# Nanobody substitutions against a colicin E3-like ribonuclease domain-containing protein

The target is a colicin E3-like ribonuclease domain-containing protein from Bacillaceae.

Target sequence: MPPAERVATVRSKAQEVAKNAGLVKDSKLSKINGRDVYKDPKTGDLYSVDTQHGRFEKTNSKGKHQGEVDFDFMPTKPADASGGHNLKVK

Starting nanobody sequence: EVQLVESGGGVVQPGRSLRLSCAASGFSLSLTDMSWVRQAPGKGLEWIGDIFSTGSSIYNPSLKSLVTISRDDSTNTLYLQMNSLRAEDTAIYYCAKVGDEIDTLFDLWGKGTLVTVSS

The two are predicted to dock like this:
């Protein structure tokens, strides 16, 4: 069960990092998207957790992909305009 | 060709330290996320930890105080430092590349290196 322990560890680290950055977990969007989603209350930006790579996928408040950042919030990938990395919002 | 080769295993006394190496060829470690896993005799795989492309690491909480993962980008080599080794640390140790595809967590594995902790 190594993948489960790894997933749990990444999720726990993401929670710690998000709290320290002032992000708030959005339970509704997390349920909709099937992954942990954090919201920046100042900007409305959303950060979903990529447990496979230990990173956040960043979107604007409307769910449009803005890139990928690591757990220090340093960019790792640019925005994907194709829509393939967008988040579902309601 | 794309491959991973672990080395540094062997027989070691309890309480000692050992550093394992994982030489990567055909891709750059600085652009990938890497894992160390181990398999004790008759047991399943146990995840040890990751080093991400950024250089940051996470560890299995049960092993965190005993292991350190590092990377030397100039030699394209991944390391696992293990301290205070115990008999239960006897295992085959593998380095693995974290895959880009959702359905495959690890898309490249080394052959493993055997560590035997024995007095």
């Amino acid at each position: 069960m190594p993948p489960a322990e790894r997933v749990a560890t990444v999720r726990s680290k993401a929670q710690e990092v998000a709290k320290n950055a002032g992000l708030v977990k959005d339970s509704k969007l997390s349920k909709i998207n099937g992954r942990d989603v954090y919201k920046d209350p100042k900007t409305g930006d959303l950060y979903s957790v990529d447990t496979q790579h230990g990173r956040f996928e960043k979107t604007n408040s409307k769910g449009k992909h803005q890139g990928e950042v690591d757990f220090d919030f340093m960019p790792t990938k640019p925005a994907d305009a194709s829509g393939g990395h967008n988040l579902k919002v309601k | 060709e794309v491959q991973l080769v672990e080395s540094g295993g062997g027989v070691v006394q309890p309480g000692r330290s050992l550093r394992l190496s994982c030489a990567a060829s055909g891709f750059s470690l600085s652009l990938t996320d890497m894992s160390w896993v181990r398999q004790a005799p008759g047991k399943g795989l146990e995840w040890i930890g990751d080093i991400f492309s950024t250089g940051s690491s996470i560890y299995n909480p049960s092993l965190k105080s005993l292991v350190t993962i590092s990377r030397d980008d100039s030699t394209n080599t991944l390391y696992l430092q293990m301290n205070s080794l115990r008999a239960e640390d006897t295992a085959i140790y593998y380095c693995a590349k974290v895959g880009d595809e959702i359905d495959t967590l690890f898309d490249l594995w080394g052959k493993g290196t055997l560590v035997t902790v024995s007095s």

All structures and effects on binding described here are computed, not measured.

## The stems of CDR3 and CDR2

The first mutant carries Val98Glu in the binder's CDR3 (residues are numbered sequentially along each chain, not by an antibody scheme). The starting design has no reliable placement on the target, so Val98 has no assignable partners. The substitution ranks worse, and the start remains the working design. The mutant cannot be placed reliably either, so contacts do not explain the result.

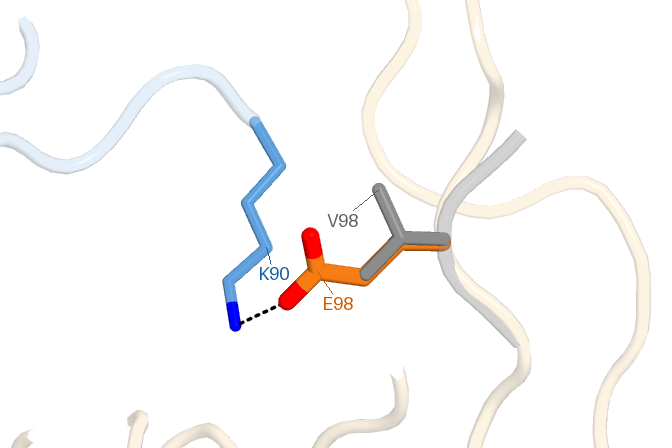
Val98Glu near target Lys90, with the earlier binder laid onto the mutant's pose; in close-ups the old side chain is gray, the new one orange and target residues blue. These views use one predicted model apiece and draw its polar contacts as dashes; the text goes by what most predictions agree on, which may be fewer bonds.

Val98His replaces the same valine, its contacts still unknown, with a polar aromatic ring. The calculation disfavors it, and the binding mode stays uncertain. Both replacements are larger and more polar than valine, which may indicate a preference for a compact hydrophobic residue here.

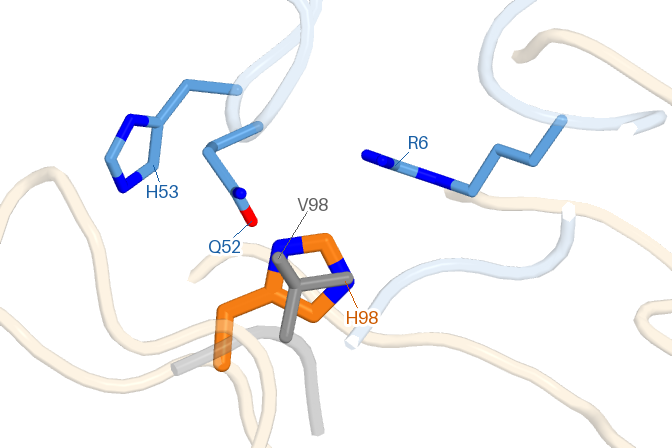
Val98His with target Arg6, Gln52 and His53.

In CDR2, Asp50Tyr exchanges a short acidic side chain, also without defined partners, for a bulky neutral one. The result is a predicted loss, and Asp50 stays. No dependable complex emerges to show whether charge or size is responsible.

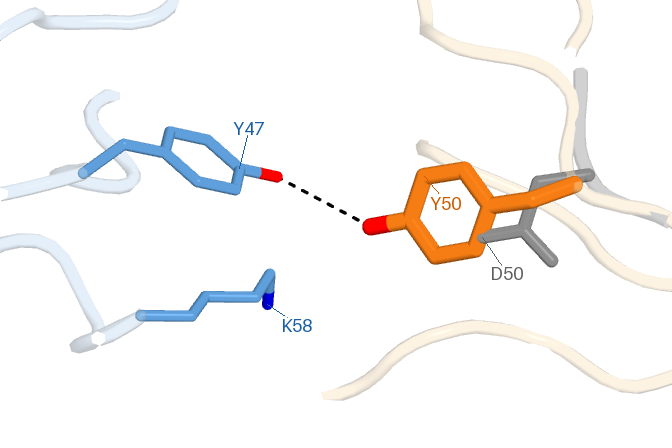
Asp50Tyr with target Tyr47 and Lys58, the earlier binder superposed on the mutant's pose.

Leu105His puts a polar ring in place of a CDR3 leucine whose contacts are likewise unresolved. The ranking is essentially unchanged, and the working design keeps leucine. With neither version convincingly docked, the tie says little about what this position needs.

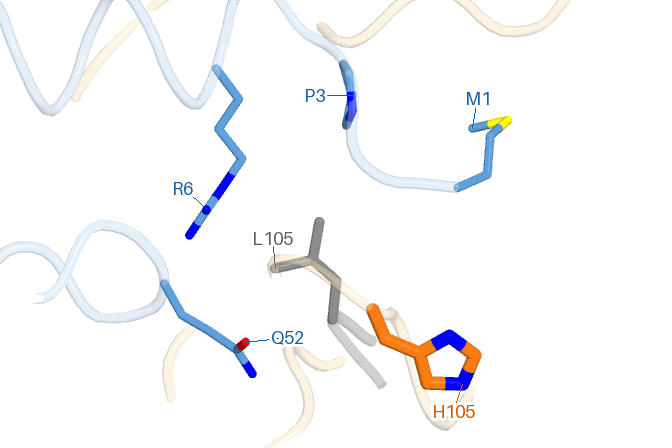
Leu105His with target Met1, Pro3, Arg6 and Gln52.

## Side chains across the three CDRs

Ser56Leu replaces a small polar CDR2 residue, with no established contacts, by a larger hydrophobic one. This brings a predicted gain, and the mutant becomes the working design. The complex is now modelled with confidence, and Leu56 lies against target Lys13. Lysine has a long hydrocarbon stem beneath its charge, which leucine can probably cover better than serine can.

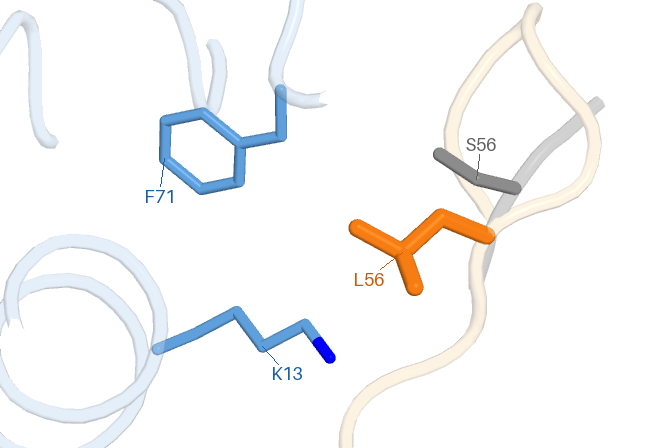
Ser56Leu with target Lys13 and Phe71.

Leu105Asp introduces a charge where the CDR3 leucine now rests against target Pro2, Arg6 and Gln52. It is expected to hurt and is not kept. Asp105 hydrogen-bonds to the backbone of target Met1 and contacts Met1 and Pro2, but leaves Arg6 and Gln52. A bond to the potentially mobile end of the chain seems a poor exchange for leucine's broader packing.

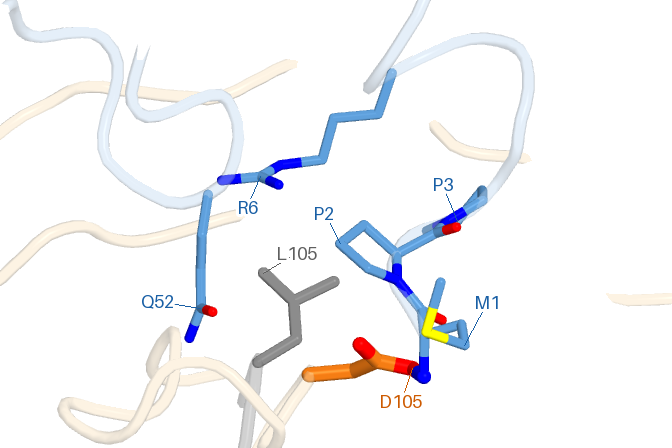
Leu105Asp with target Met1, Pro2, Pro3, Arg6 and Gln52.

In CDR1, Asp33Ala removes a carboxylate that forms a salt bridge with target Arg55. The mutant ranks worse, so Asp33 is retained. Alanine makes no lasting target contact, and binder Ser53 also loses its hydrogen bond to Arg55, although binder Ile58 gains contact with target Val10. Depriving the arginine of these polar partners probably outweighs the added packing.

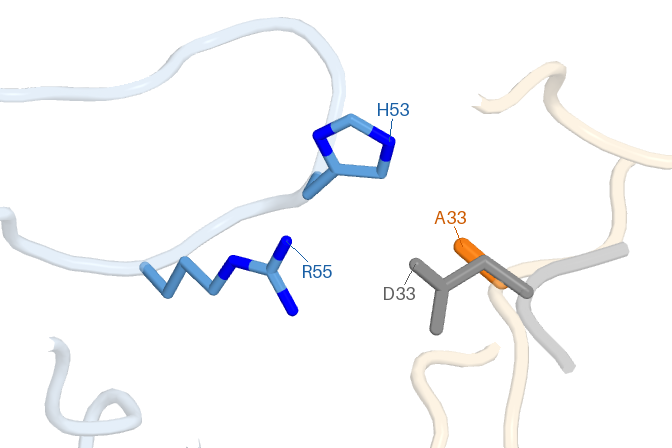
Asp33Ala with target His53 and Arg55.

## The middle of CDR3 and the flank of CDR2

Asp103Gly removes the side chain of a CDR3 residue that has no consistent contact with the target. The calculation favors the substitution, and it enters the working design. The Gly103 backbone hydrogen-bonds to target Gln52, and the backbone of binder Asp100 gains a bond to target His53. Glycine's small size and conformational freedom plausibly let the loop bring its main chain up to these residues.

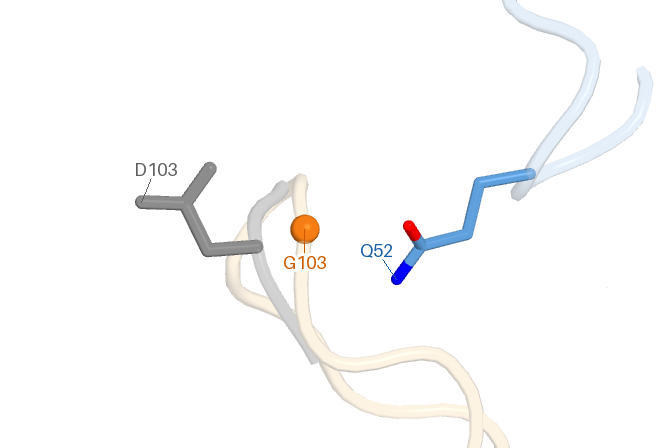
Asp103Gly with target Gln52.

Gly103Tyr places a large aromatic side chain on the residue whose backbone now bonds to target Gln52. A predicted loss follows, and glycine stays. Tyr103 finds no stable partner, and the bond from binder Asp100 to target His53 disappears as well. Neither aspartate nor tyrosine supports these bonds, which suggests that the loop conformation depends on glycine.

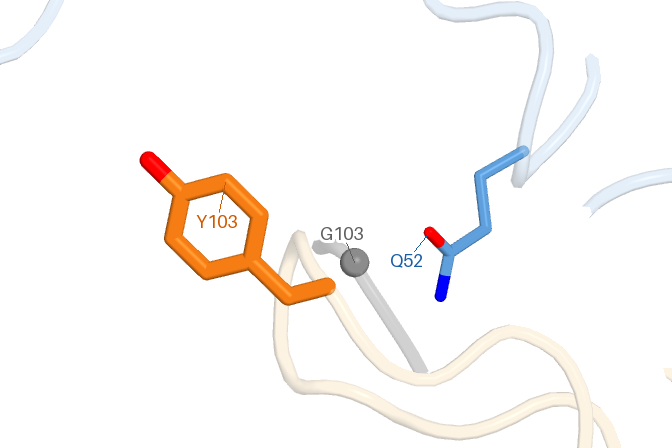
Gly103Tyr with target Gln52.

The next mutant combines Ile58Leu in CDR2 with Gly99Asn in CDR3. Ile58 contacts target Thr9, while the Gly99 backbone hydrogen-bonds to target Gln52 and His53. The pair ranks better, and both substitutions are carried forward. Leu58 spans Thr9, Val10 and Lys13 on the target helix, Asn99 preserves the glycine's bonds, and binder Thr104 loses a backbone bond to Gln52. A better fit of leucine along the helix is a plausible explanation, but neither substitution is tested alone, so the gain belongs to the pair.

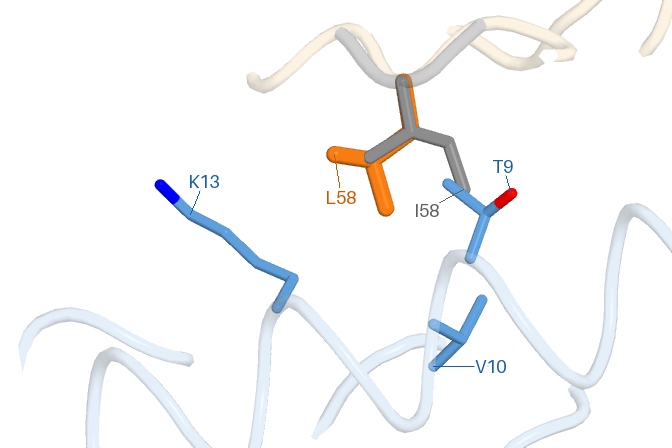
Ile58Leu with target Thr9, Val10 and Lys13.

Thr104His enlarges a CDR3 residue that now only grazes target Gln52. It is disfavored by the calculation, leaving the working design as it was. Histidine makes the same marginal contact, so the interface offers no clear reason for the difference.

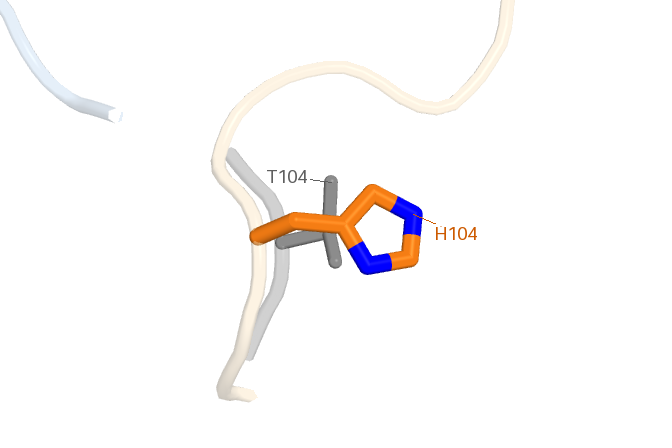
Thr104His, with no target residue close enough to be drawn.

## The CDR2 face

Phe52Leu substitutes a smaller aliphatic side chain for the CDR2 ring that lies on target His53 and Gly54. The change is expected to hurt and is set aside. Leu52 keeps Gly54 but loses His53; nearby, binder Leu58 leaves target Val10 and binder Leu56 regains contact with target Lys13. Hydrophobicity alone appears insufficient, perhaps because a flat ring covers this glycine-containing surface more fully.

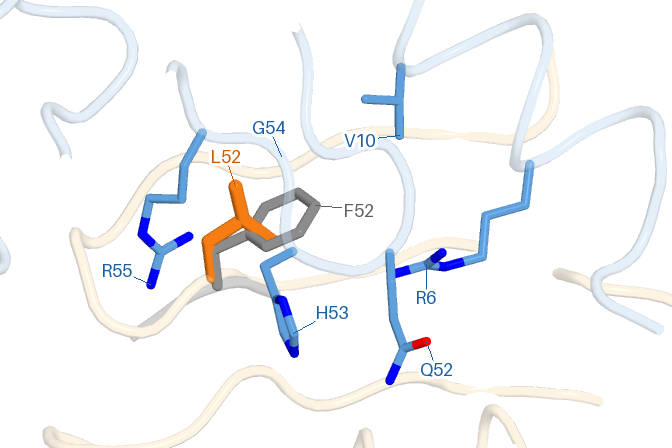
Phe52Leu with target Arg6, Val10 and Gln52 through Arg55.

Phe52Trp and Gly103Thr are made together, altering both the ring against target His53 and Gly54 and the CDR3 glycine bonded to target Gln52. The predicted loss is large, and neither is kept. The binder shifts, with Trp52 against target Val10, Gly54 and Phe71, and Thr103 touching Gln52 while its backbone bonds to target Arg6. Binder Phe106 also meets Arg6. However, binder Thr54 and Asn60 leave target Asp70 and Glu5, respectively, and binder Asn99 loses its backbone bond to His53. Added bulk at either site could displace the binder, and the two effects cannot be separated.

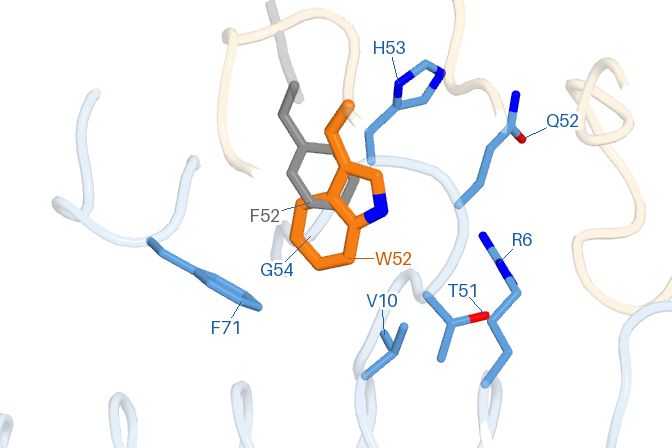
Phe52Trp with target Arg6, Val10, Thr51 through Gly54, and Phe71.

Leu58Trp puts a broad indole ring where the binder's leucine meets target Thr9, Val10 and Lys13. This mutant ranks far worse, and Leu58 remains. The nanobody docks differently, with Trp58 against target Arg11, Gly34, Arg35, Asp36, Val49 and Thr51. Tryptophan is probably too large for the space that isoleucine and leucine can occupy, so its new contacts come at the expense of the previous arrangement.

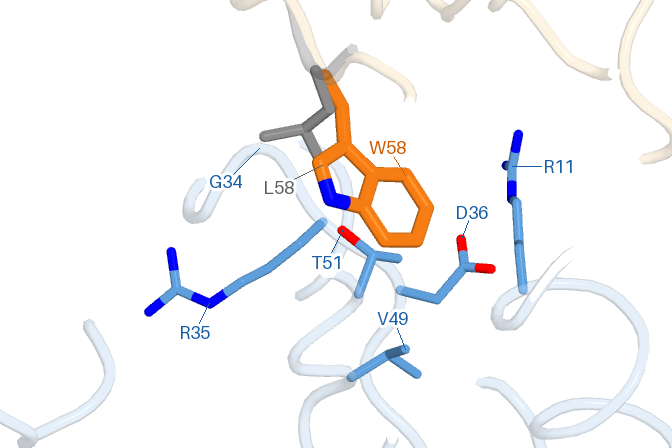
Leu58Trp with target Arg11, Gly34 through Asp36, Val49 and Thr51, the earlier binder superposed on the mutant's pose.

Phe52Asn trades the binder's aromatic contact with target His53 and Gly54 for a small polar amide. The calculation strongly disfavors it, and phenylalanine is retained. The mutant has no trustworthy placement on the target. Asparagine gives up both the ring and the hydrophobic character that leucine preserves, which may explain its heavier penalty.

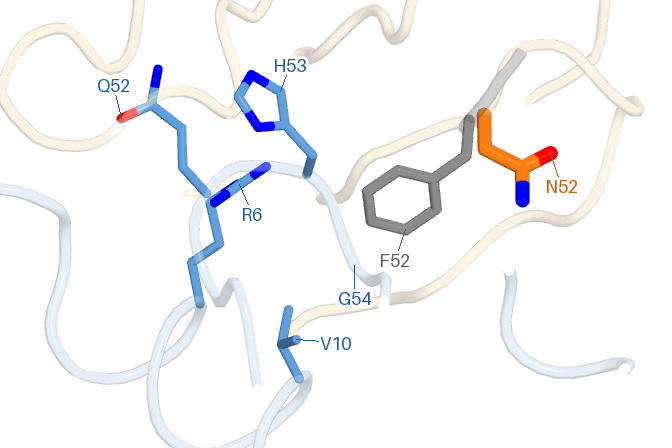
Phe52Asn laid onto the earlier design's pose, with target Arg6, Val10, Gln52, His53 and Gly54.

Asp50Glu adds a methylene group to the CDR2 residue that sits against target Arg6 and forms a salt bridge with it. The outcome is a large predicted loss, so aspartate stays. Although the charge is preserved, the complex can no longer be modelled reliably. The salt bridge likely occupies a tight space in which side-chain length matters.

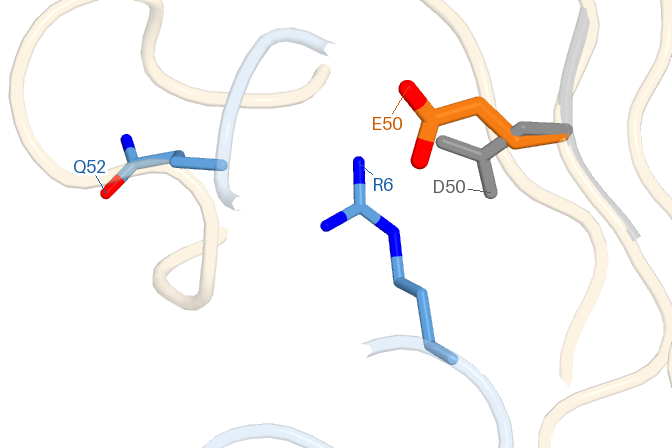
Asp50Glu laid onto the earlier design's pose, with target Arg6 and Gln52.

## The CDR3 base and the CDR2 turn

Phe106Tyr adds a hydroxyl to a CDR3 ring that has no persistent target contact. It is expected to help and joins the working design. Tyr106 only brushes target Arg6. A more polar ring may suit the surroundings of that charged residue, but so light a contact does not establish the cause.

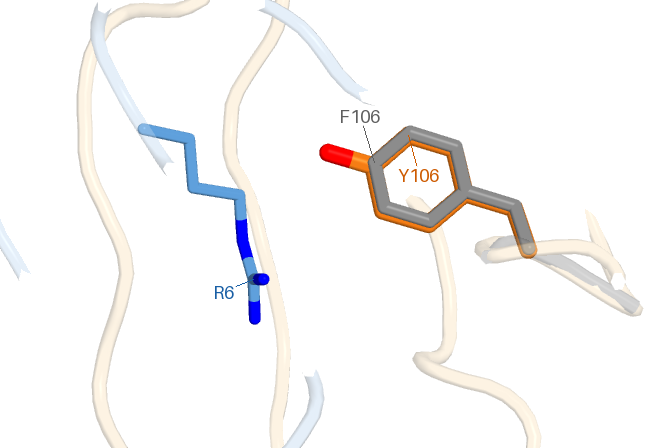
Phe106Tyr with target Arg6.

Leu56Ala shortens the CDR2 leucine, which in the working design rests on target Phe71. The mutant ranks far worse, and leucine is kept. Ala56 makes no sustained contact with the target. Since serine also ranks below leucine, this position appears to need a hydrophobic side chain long enough to reach target Phe71 or Lys13.

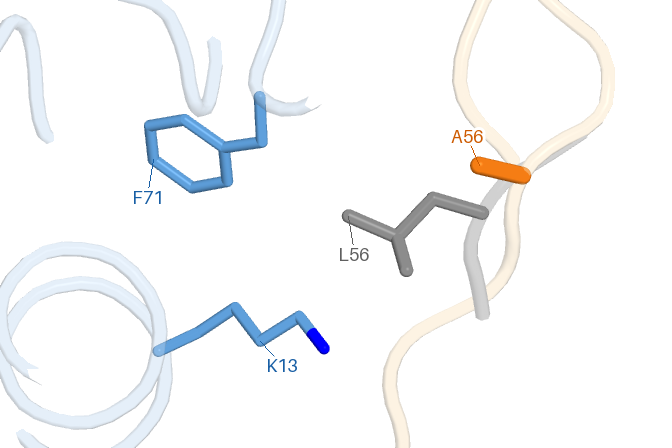
Leu56Ala with target Lys13 and Phe71.

## The interface as a whole

The best design of the series carries Ser56Leu, Ile58Leu, Gly99Asn, Asp103Gly and Phe106Tyr. It ranks far better than the start, and its interface is predicted with confidence.

Final sequence: EVQLVESGGGVVQPGRSLRLSCAASGFSLSLTDMSWVRQAPGKGLEWIGDIFSTGLSLYNPSLKSLVTISRDDSTNTLYLQMNSLRAEDTAIYYCAKVNDEIGTLYDLWGKGTLVTVSS

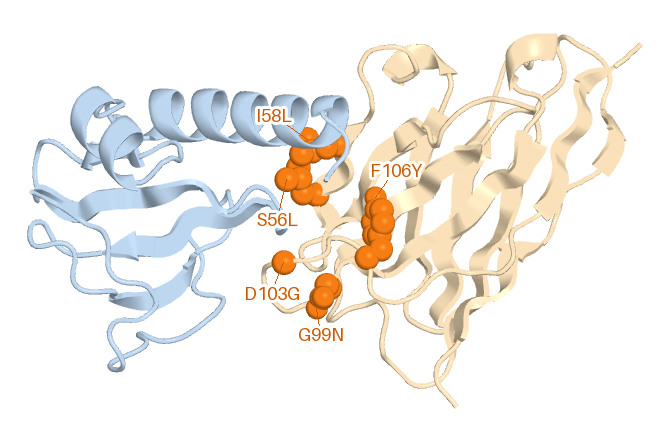
The whole final complex, with the target pale blue, the binder pale orange and the side chains that differ from the start as orange spheres.

The predictions favor a binder that engages both the target's N-terminal helix and its Gln52 to Gly54 segment. At the helix, they favor a short acid, binder Asp50, paired with target Arg6, and a medium-sized aliphatic residue, binder Leu58, along Thr9, Val10 and Lys13. Binder Leu105 lies across target Pro2, Arg6 and Gln52. The framework also takes part, although it is not varied: Trp47 covers target Pro3, Glu5, Arg6 and Thr9, and Asn60 meets Glu5.

At target Gln52 and His53, the modelled recognition relies largely on the CDR3 main chain. Binder residues 99, 100, 101 and 103 supply backbone hydrogen bonds, with Ile102 packed alongside and glycine preferred at 103. In CDR2, the calculation favors phenylalanine at 52 over target His53 and Gly54, and leucine at 56 against target Phe71, while binder Thr54 touches target Asp70. It also prefers binder Val98, Thr104 and Tyr106 to the alternatives tried, for unclear reasons, and aspartate to alanine at 33, although that salt bridge to target Arg55 is not among the final design's predicted contacts.

The predictions argue most strongly against lengthening the acid at binder position 50, placing a small polar residue at 52, truncating 56, putting tryptophan at 58, or combining tryptophan at 52 with threonine at 103. They also disfavor leucine at 52, aspartate or tyrosine at 103, and aspartate at 105. Overall, they favor closely sized side chains on CDR2 and a CDR3 able to lay its backbone against the target.